Substitutions in a minibinder against a RusA family endodeoxyribonuclease

The target was a RusA family crossover junction endodeoxyribonuclease from Nitrospirota.

Target sequence: MSAQELFLTLPIPPSINHQYATVNGRRILSSKGRHYKTTVAQLIMSTLTSSSLRSVLLENLHTHTLTLSVWFYFTSALRRDIDGGLKIAQDAICNAMEINDNRITTLHLYKAIDKDSPRMECALSIVQSSPLSRQKRKTAQRQSSQPSHFPFHRTRQ

Starting binder sequence: MEEIEIIEFTFTLEEYLKMKEGILLGIYQFKQEAKDDDDEPSVELLVGGKKHRIKNPVSFLRIMDKAIEENAKKDSKIKSFELIFTRKKK

Co-folded model of the target and the binder:
């Protein structure tokens, strides 16, 4: 765990046909979709509770624009729609982290074959601001001010 | 007239340190279920008599970290914590 990136190894999400069900004309999460999101949340909570860097990481992830990188490792060359699994995984991560998904401004998506270890590796990382980048968005971004509503303000006596 | 369901969960610091992942997951699941079924779910945490509204498991973790840190620095030791889950009952 670093102070600038949350790295997760997740199970491959269920197929899009099994993520949602239609009930009374509405699309809701199926039991498999709910289980996947709970599994993601559990892995995130385990990662955060085991890290001494979590306070700095959480501050960074909540105050910066973000990049999400995803590596799908499938067992075979079977054609899989990787954006179908991407949505539920991104929703699960953002929900568990309480991050609005509109703060993810860059997405990197990769696909590979690994017969022995099917998995989805995810990295949620900050986009480092430079003075020049900040000039483009200085009125829309308050890196140190917005998170001041969080109770992580440390008071030293 | 509306009925309100209230679930209270009290824990010590020792219990928190052993169960924090489970407690975080419980908060997550309550919020997810309430989102699907009911409006107006509420989670509150009492720390030394002060109420904190818990928006999500991450904010709970941050509040607990701060409380433990301050408890270690002060002569007054908080021995127990209470989570209060509230939702409208249909």
């Amino acid at each position: 765990m670093s102070a600038q990136e949350l790295f997760l190894t997740l199970p491959i999400p269920p197929s899009i046909n099994h993520q949602y069900a239609t009930v009374n004309g509405r699309r809701i999460l199926s039991s498999k979709g709910r289980h996947y999101k709970t599994t993601v949340a559990q892995l995130i909570m385990s990662t955060l509770t085991s890290s001494s860097l979590r306070s700095v990481l959480l501050e960074n992830l909540h105050t910066h624009t973000l990049t999400l990188s995803v590596w799908f490792y499938f067992t075979s060359a079977l054609r899989r729609d990787i954006d179908g699994g991407l949505k539920i995984a991104q929703d699960a991560i953002c929900n568990a982290m309480e991050i609005n998904d509109n703060r993810i401004t860059t997405l990197h998506l990769y696909k590979a074959i690994d017969k022995d270890s099917p998995r989805m590796e995810c990295a949620l990382s900050i986009v480092q601001s430079s003075p020049l980048s900040r000039q483009k968005r200085k009125t829309a971004q308050r890196q140190s001010s917005q998170p001041s509503h969080f109770p992580f303000h440390r008071t030293r006596q | 007239m509306e009925e309100i369901e209230i679930i209270e969960f009290t824990f010590t610091l020792e219990e928190y340190l052993k169960m924090k992942e489970g407690i975080l997951l419980g908060i997550y699941q309550f919020k997810q279920e309430a989102k699907d079924d009911d409006d107006e779910p509420s989670v509150e945490l009492l720390v030394g008599g002060k109420k904190h509204r818990i928006k999500n498991p991450v904010s709970f973790l941050r509040i607990m970290d701060k409380a433990i840190e301050e408890n270690a620095k002060k002569d007054s030791k908080i021995k127990s914590f209470e989570l209060i889950f509230t939702r409208k009952k249909k």

All structures and binding outcomes here were predictions, and none was checked by experiment.

1. The first candidate carried L25M in the binder's first helix and P57G in its second. The starting design, which served as the reference, had no reliable predicted placement, so neither old residue had known contacts. By the model, the candidate was more likely to bind, and it became the reference. Met25 lay against the target's Ala41, Gln42 and Met45, while Gly57 grazed target Glu98. Flexible methionine may have fitted that helical surface, and removing proline may have freed the backbone, but the two effects could not be separated.

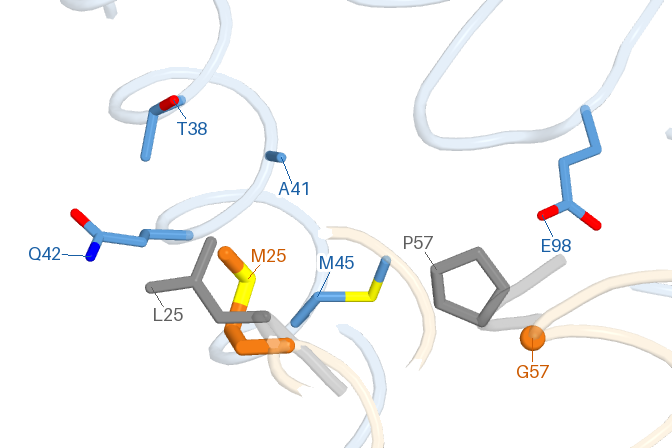
L25M and P57G near target Thr38, Ala41, Gln42, Met45 and Glu98, with old side chains gray, new ones orange and target residues blue. The close-ups each come from a single predicted structure, whose polar contacts are dashed; some don't hold up in repeat predictions, and the text doesn't count them.

2. Q29N and V58L came next. Binder Gln29 had only brushed target Thr38, whereas Val58 had rested on target Leu58 and His62. The predicted chance of binding was about the same, and the reference stood. In a shifted pose, Asn29 still brushed Thr38, and the new leucine met the target's Leu58 but not His62. Both substitutions preserved the side chain's chemical character, which may explain the tolerance.

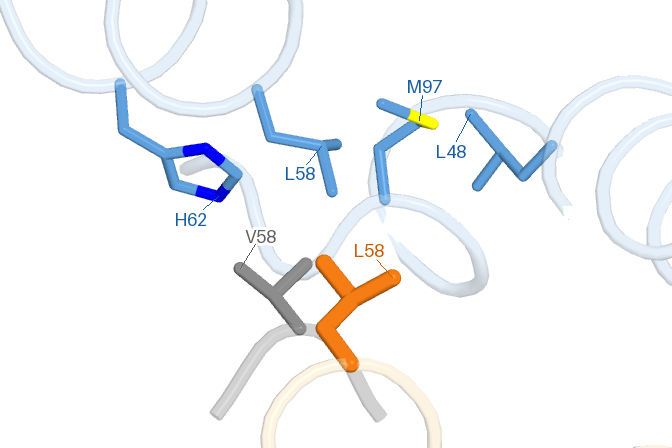
V58L with target Leu48, Leu58, His62 and Met97.

3. Y28F removed the hydroxyl from binder Tyr28, which had sat against target Ala41 and Ala96. The model rated this candidate less likely to bind, so tyrosine stayed. Phe28 kept Ala41 but lost Ala96. The hydroxyl may have helped to seat the ring, although no hydrogen bond from it was identified.

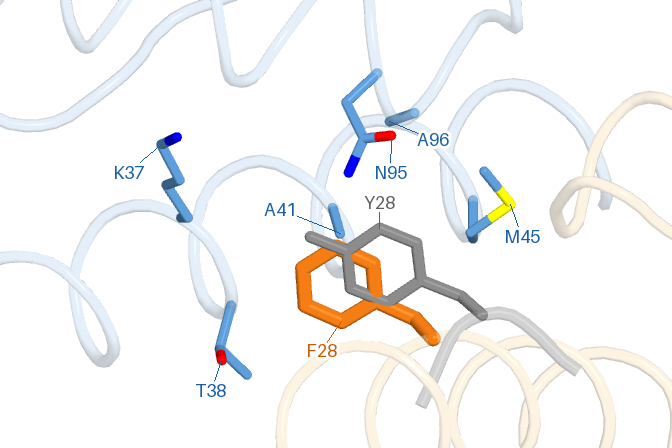
Y28F with target Lys37, Thr38, Ala41, Met45, Asn95 and Ala96.

4. S59G altered a serine in the binder's second helix that had no consistent contact with the target. Binding was about as likely as before, by the model, and the substitution was not kept. Gly59 made no lasting contact either, so the interface probably had little to gain or lose here.

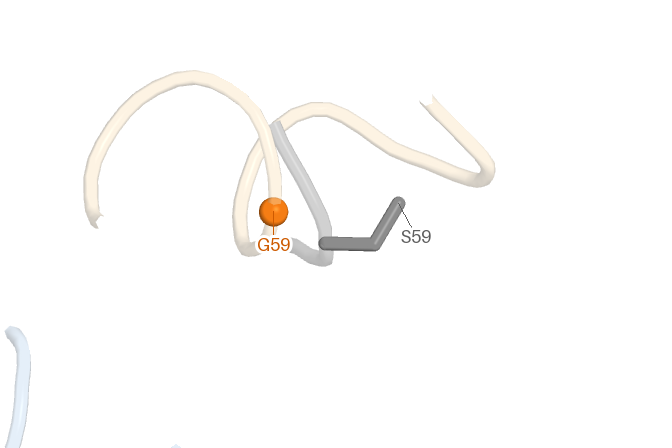
S59G, with no target residue near enough to be drawn.

5. R62F put an aromatic ring in place of binder Arg62, which had formed a salt bridge with target Glu59. The model judged the candidate neither more nor less likely to bind, and arginine remained. The binder moved, and Phe62 only skimmed target Ser55 and Pro147. Since the charge pair could be lost without evident cost, it was probably not a main anchor.

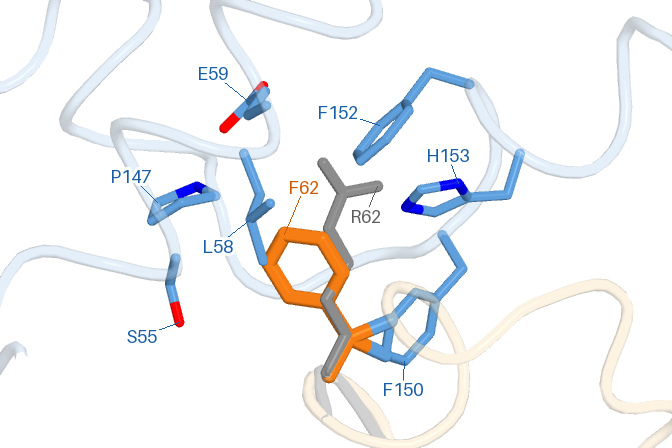
R62F near target Ser55, Leu58, Glu59 and Pro147, with the old binder overlaid on the new pose.

6. This candidate combined Y28R and D65V. Binder Tyr28 had covered target Ala41 and Ala96, and Asp65 had made a salt bridge to target Arg54 and a hydrogen bond to target Ser55. It was far less likely to bind, by the model, and was discarded. No dependable placement emerged. Arginine brought charge to a nonpolar patch, while valine could make neither of aspartate's polar interactions, so either could have been responsible.

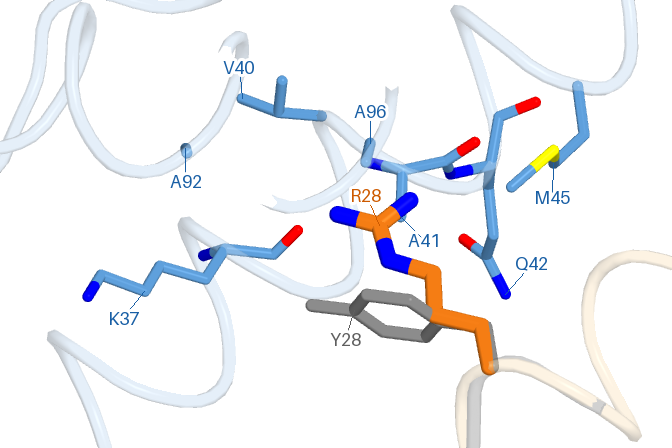
Y28R overlaid on the earlier pose, near target Lys37, Ala41, Met45 and Ala96.

7. K20T and L61F were tried together. Binder Lys20 had leaned on target Thr49, close to the like charge of target Arg54, and Leu61 had lightly touched target Arg54 and Leu58. The model found the pair more likely to bind, making this the new reference. The pose adjusted, with Thr20 still on Thr49 and Phe61 settled against target Leu48, Arg54 and Leu58. Relief of charge repulsion and firmer nonpolar contact were both plausible contributors.

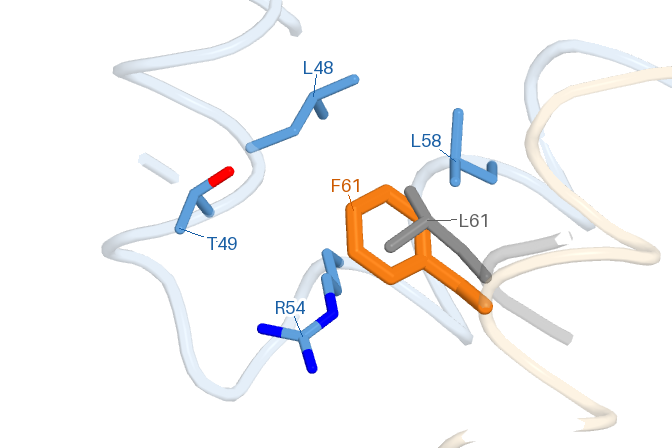
L61F with target Leu48, Thr49, Arg54 and Leu58.

8. Y16A and L24F both fell in the binder's first helix, where Tyr16 had grazed target Arg54 and Leu24 had pressed on target Met45. Binding became less likely, by the model, and neither was retained. Ala16 had no regular partner, and Phe24 still met Met45, but the binder repositioned. Its Lys55 and Ser59 gained target Glu98, and its Phe61 gained Met45, while its Thr20, Glu21 and Met25 lost target Thr49, Ser46 and Met45, respectively. The larger ring may have unseated the first helix, though losing the tyrosine could also have mattered.

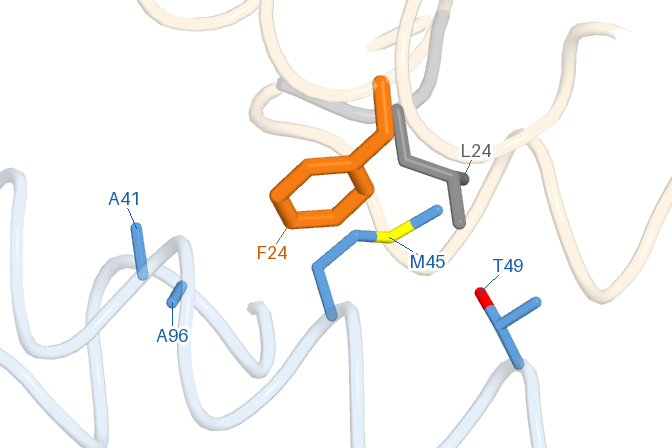
L24F with target Ala41, Met45, Thr49 and Ala96.

9. The next substitutions were E21V and M25F. Binder Glu21 had lain along target Met45 and Ser46, and Met25 across target Ala41, Gln42 and Met45. The candidate came out less likely to bind in the model, leaving the reference unchanged. After a shift, Val21 contacted target Thr49 instead, Phe25 exchanged Ala41 for target Thr38, and binder Tyr28 reached Met45. Long, flexible side chains may have followed this target helix better than a short branched one and a rigid ring.

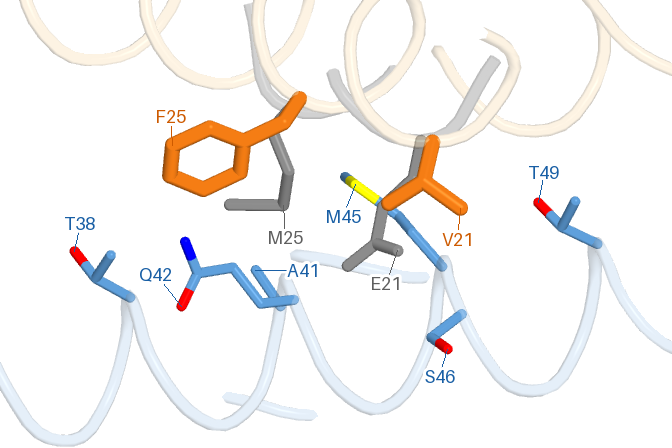
E21V and M25F with target Thr38, Ala41, Gln42, Met45, Ser46 and Thr49.

10. L24I and V58I introduced isoleucine into each binder helix. Leu24 had contacted target Met45, and Val58 target Leu58 and His62. The model scored the candidate as less likely to bind, and it was set aside. Ile24 kept Met45, while Ile58 met target Met45, Leu58 and Met97 in an altered pose. New hydrogen bonds joined binder Glu21, Asn56 and Arg62 to target Ser46, Glu98 and His62, respectively. However, binder Glu21 left Met45, Met25 left target Ala41, and Phe61 left target Leu58. The new bonds apparently did not make up for the disturbed packing.

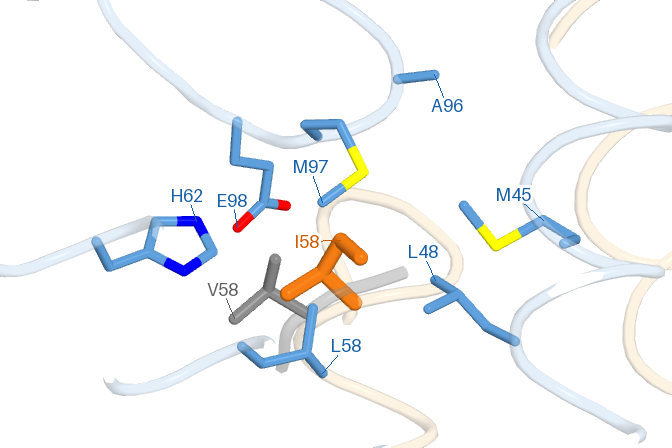
V58I near target Met45, Leu48, Leu58, His62 and Met97, with the old binder overlaid on the new pose.

11. Y28M was paired with V58W. Binder Tyr28 had been touching target Ala41, Asn95 and Ala96, and Val58 target Leu58 and His62. By the model, binding was much less likely, and both were dropped. The binder could no longer be placed with confidence. Methionine lacked tyrosine's ring and hydroxyl, and tryptophan may have been too bulky for valine's site, but neither was tested alone.

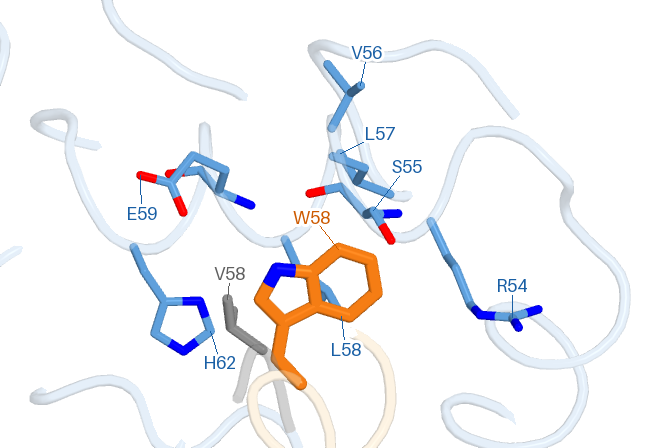
V58W overlaid on the earlier pose, near target Arg54, Ser55, Leu58, Glu59 and His62.

12. Y28F was tried again, now in a reference whose Tyr28 contacted target Ala41, Asn95 and Ala96. The result was less likely to bind, by the model, and was not carried forward. Phe28 made only glancing contact with Asn95 and lost both alanines. This again suggested that the ring sat better with its hydroxyl.

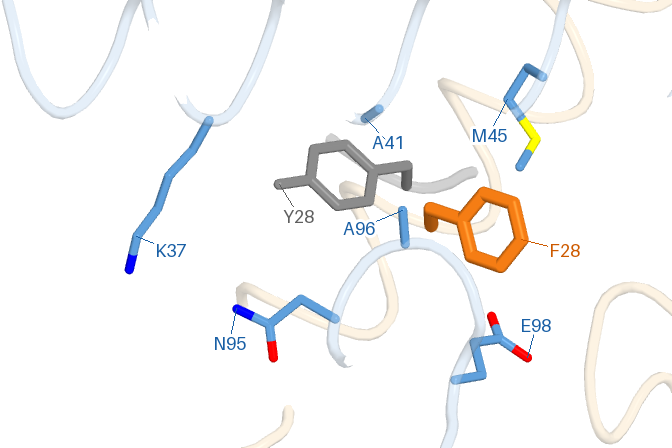
Y28F with target Lys37, Ala41, Met45, Asn95, Ala96 and Glu98.

13. Q32E and D38G followed. Binder Gln32 had just reached target Asn95, while Asp38, in a binder loop, had no persistent target contact. This candidate was more likely to bind, according to the model, and took over as the reference. With some movement of the binder, Glu32 hydrogen-bonded to Asn95, and binder Gly57 gained a backbone hydrogen bond with target Glu98. A carboxylate is a good acceptor for asparagine's amide, which may have helped. Gly38 stayed off the interface, although an indirect contribution remained possible.

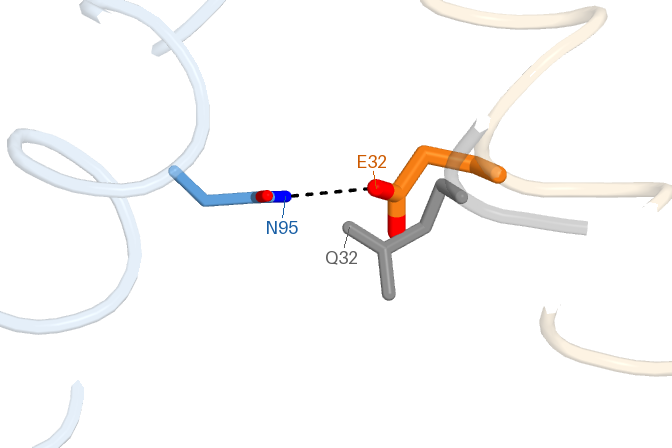
Q32E with target Asn95.

14. T20S removed a methyl group and E21Q a negative charge. Binder Thr20 had rested on target Thr49, and Glu21 on target Met45, Ser46 and Thr49. The model made this candidate far less likely to bind, so the reference was kept. Ser20 scarcely reached Thr49, and Gln21 retained only Met45 and Ser46. Binder Phe61 picked up Thr49 but lost target Leu58, Val58 lost target His62, and the bond from Gly57 to target Glu98 disappeared. A looser hold around Thr49 may have spread to the second helix, though the share of each substitution was unknown.

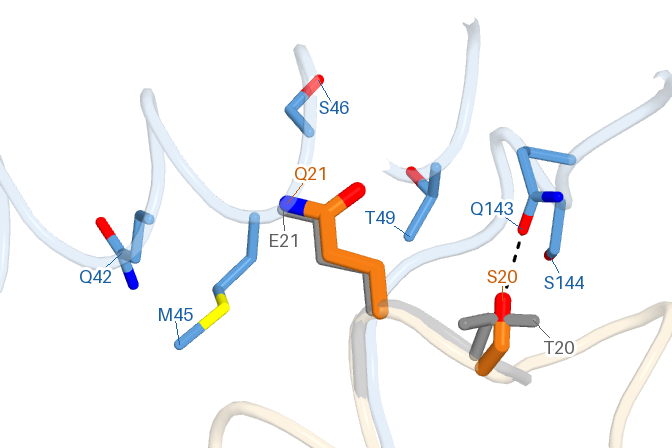
T20S and E21Q near target Gln42, Met45, Ser46 and Thr49, with the old binder overlaid on the new pose.

15. F61V shrank binder Phe61, which had lain against target Leu48, Arg54 and Leu58. By the model, the candidate was more likely to bind, and it replaced the reference. Val61 kept Arg54 and Leu58 and exchanged Leu48 for target Ser55. A compact nonpolar side chain perhaps fitted this target helix more closely. The earlier gain in candidate 7 therefore did not mean that this position needed a ring.

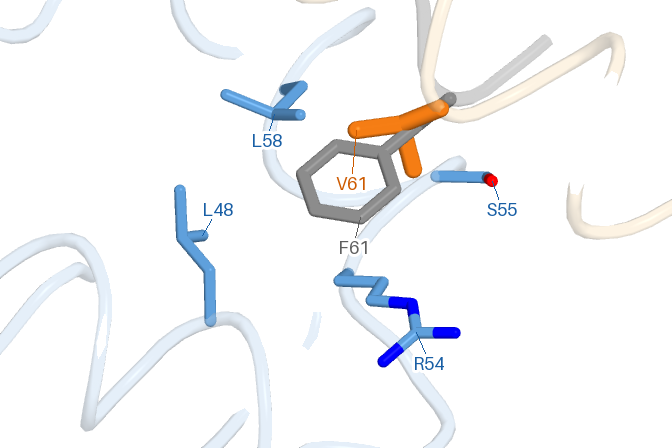
F61V with target Leu48, Arg54, Ser55 and Leu58.

16. Y28F was applied to this reference, in which binder Tyr28 contacted target Ala41, Met45 and Ala96. Binding was far less likely, by the model, and tyrosine was retained. Phe28 touched target Ala41, Asn95 and Ala96, but the binder had moved. Its Glu21 and Gly57 lost their backbone hydrogen bonds with target Thr49 and Glu98, and its Val61 lost target Leu58. The hydroxyl seemed to influence the seating of both helices, though the contacts did not show how.

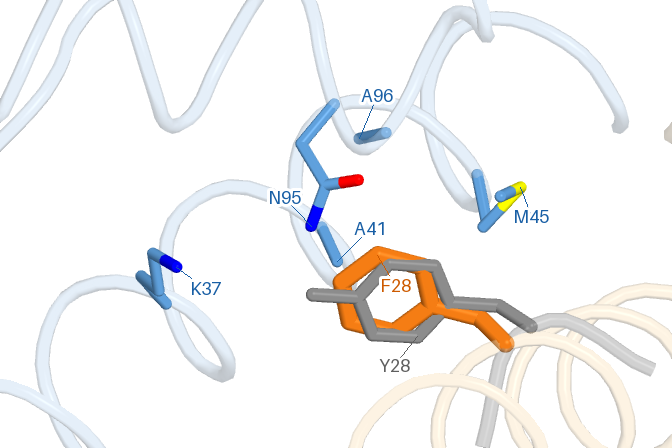
Y28F with target Lys37, Ala41, Met45, Asn95 and Ala96.

The best design was candidate 15, which carried K20T, L25M, Q32E, D38G, P57G and L61V. It had a confidently predicted interface and, by the model, was far more likely to bind than the starting design.

Final binder sequence: MEEIEIIEFTFTLEEYLKMTEGILMGIYQFKEEAKDDGDEPSVELLVGGKKHRIKNGVSFVRIMDKAIEENAKKDSKIKSFELIFTRKKK

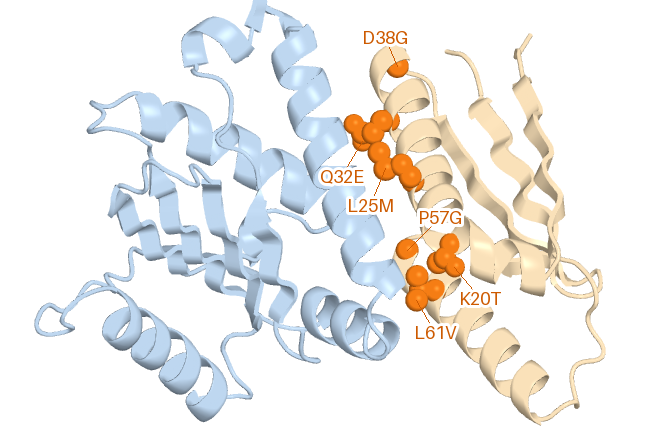
The final complex, with the target pale blue, the binder pale orange and side chains that differ from the start as orange spheres.

On the binder's first helix, the predictions favored Leu24 and flexible Met25 around target Met45, and Thr20 against target Thr49. Binder Glu21 extended along the same target helix, with a hydrogen bond to Gln42 and a backbone one to Thr49. The clearest preference was for tyrosine at binder position 28, over target Ala41, Met45 and Ala96, since phenylalanine fared worse in every background tested.

On the second helix, the predictions favored modest nonpolar side chains, with binder Val58 and Val61 flanking target Leu58. Polar partners completed the modelled interface. Binder Asp65 paired with target Arg54 and Ser55, Glu32 with target Asn95, and both Lys31 and the Gly57 backbone with target Glu98. Binder positions 59 and 62 tolerated the substitutions tried.

The predictions argued against replacing binder Tyr28. Less certainly, because these changes came in pairs, they disfavored rings at binder positions 24, 25 and 58, isoleucine at 24 and 58, lysine or serine at 20, and removal of the acids at 21 and 65.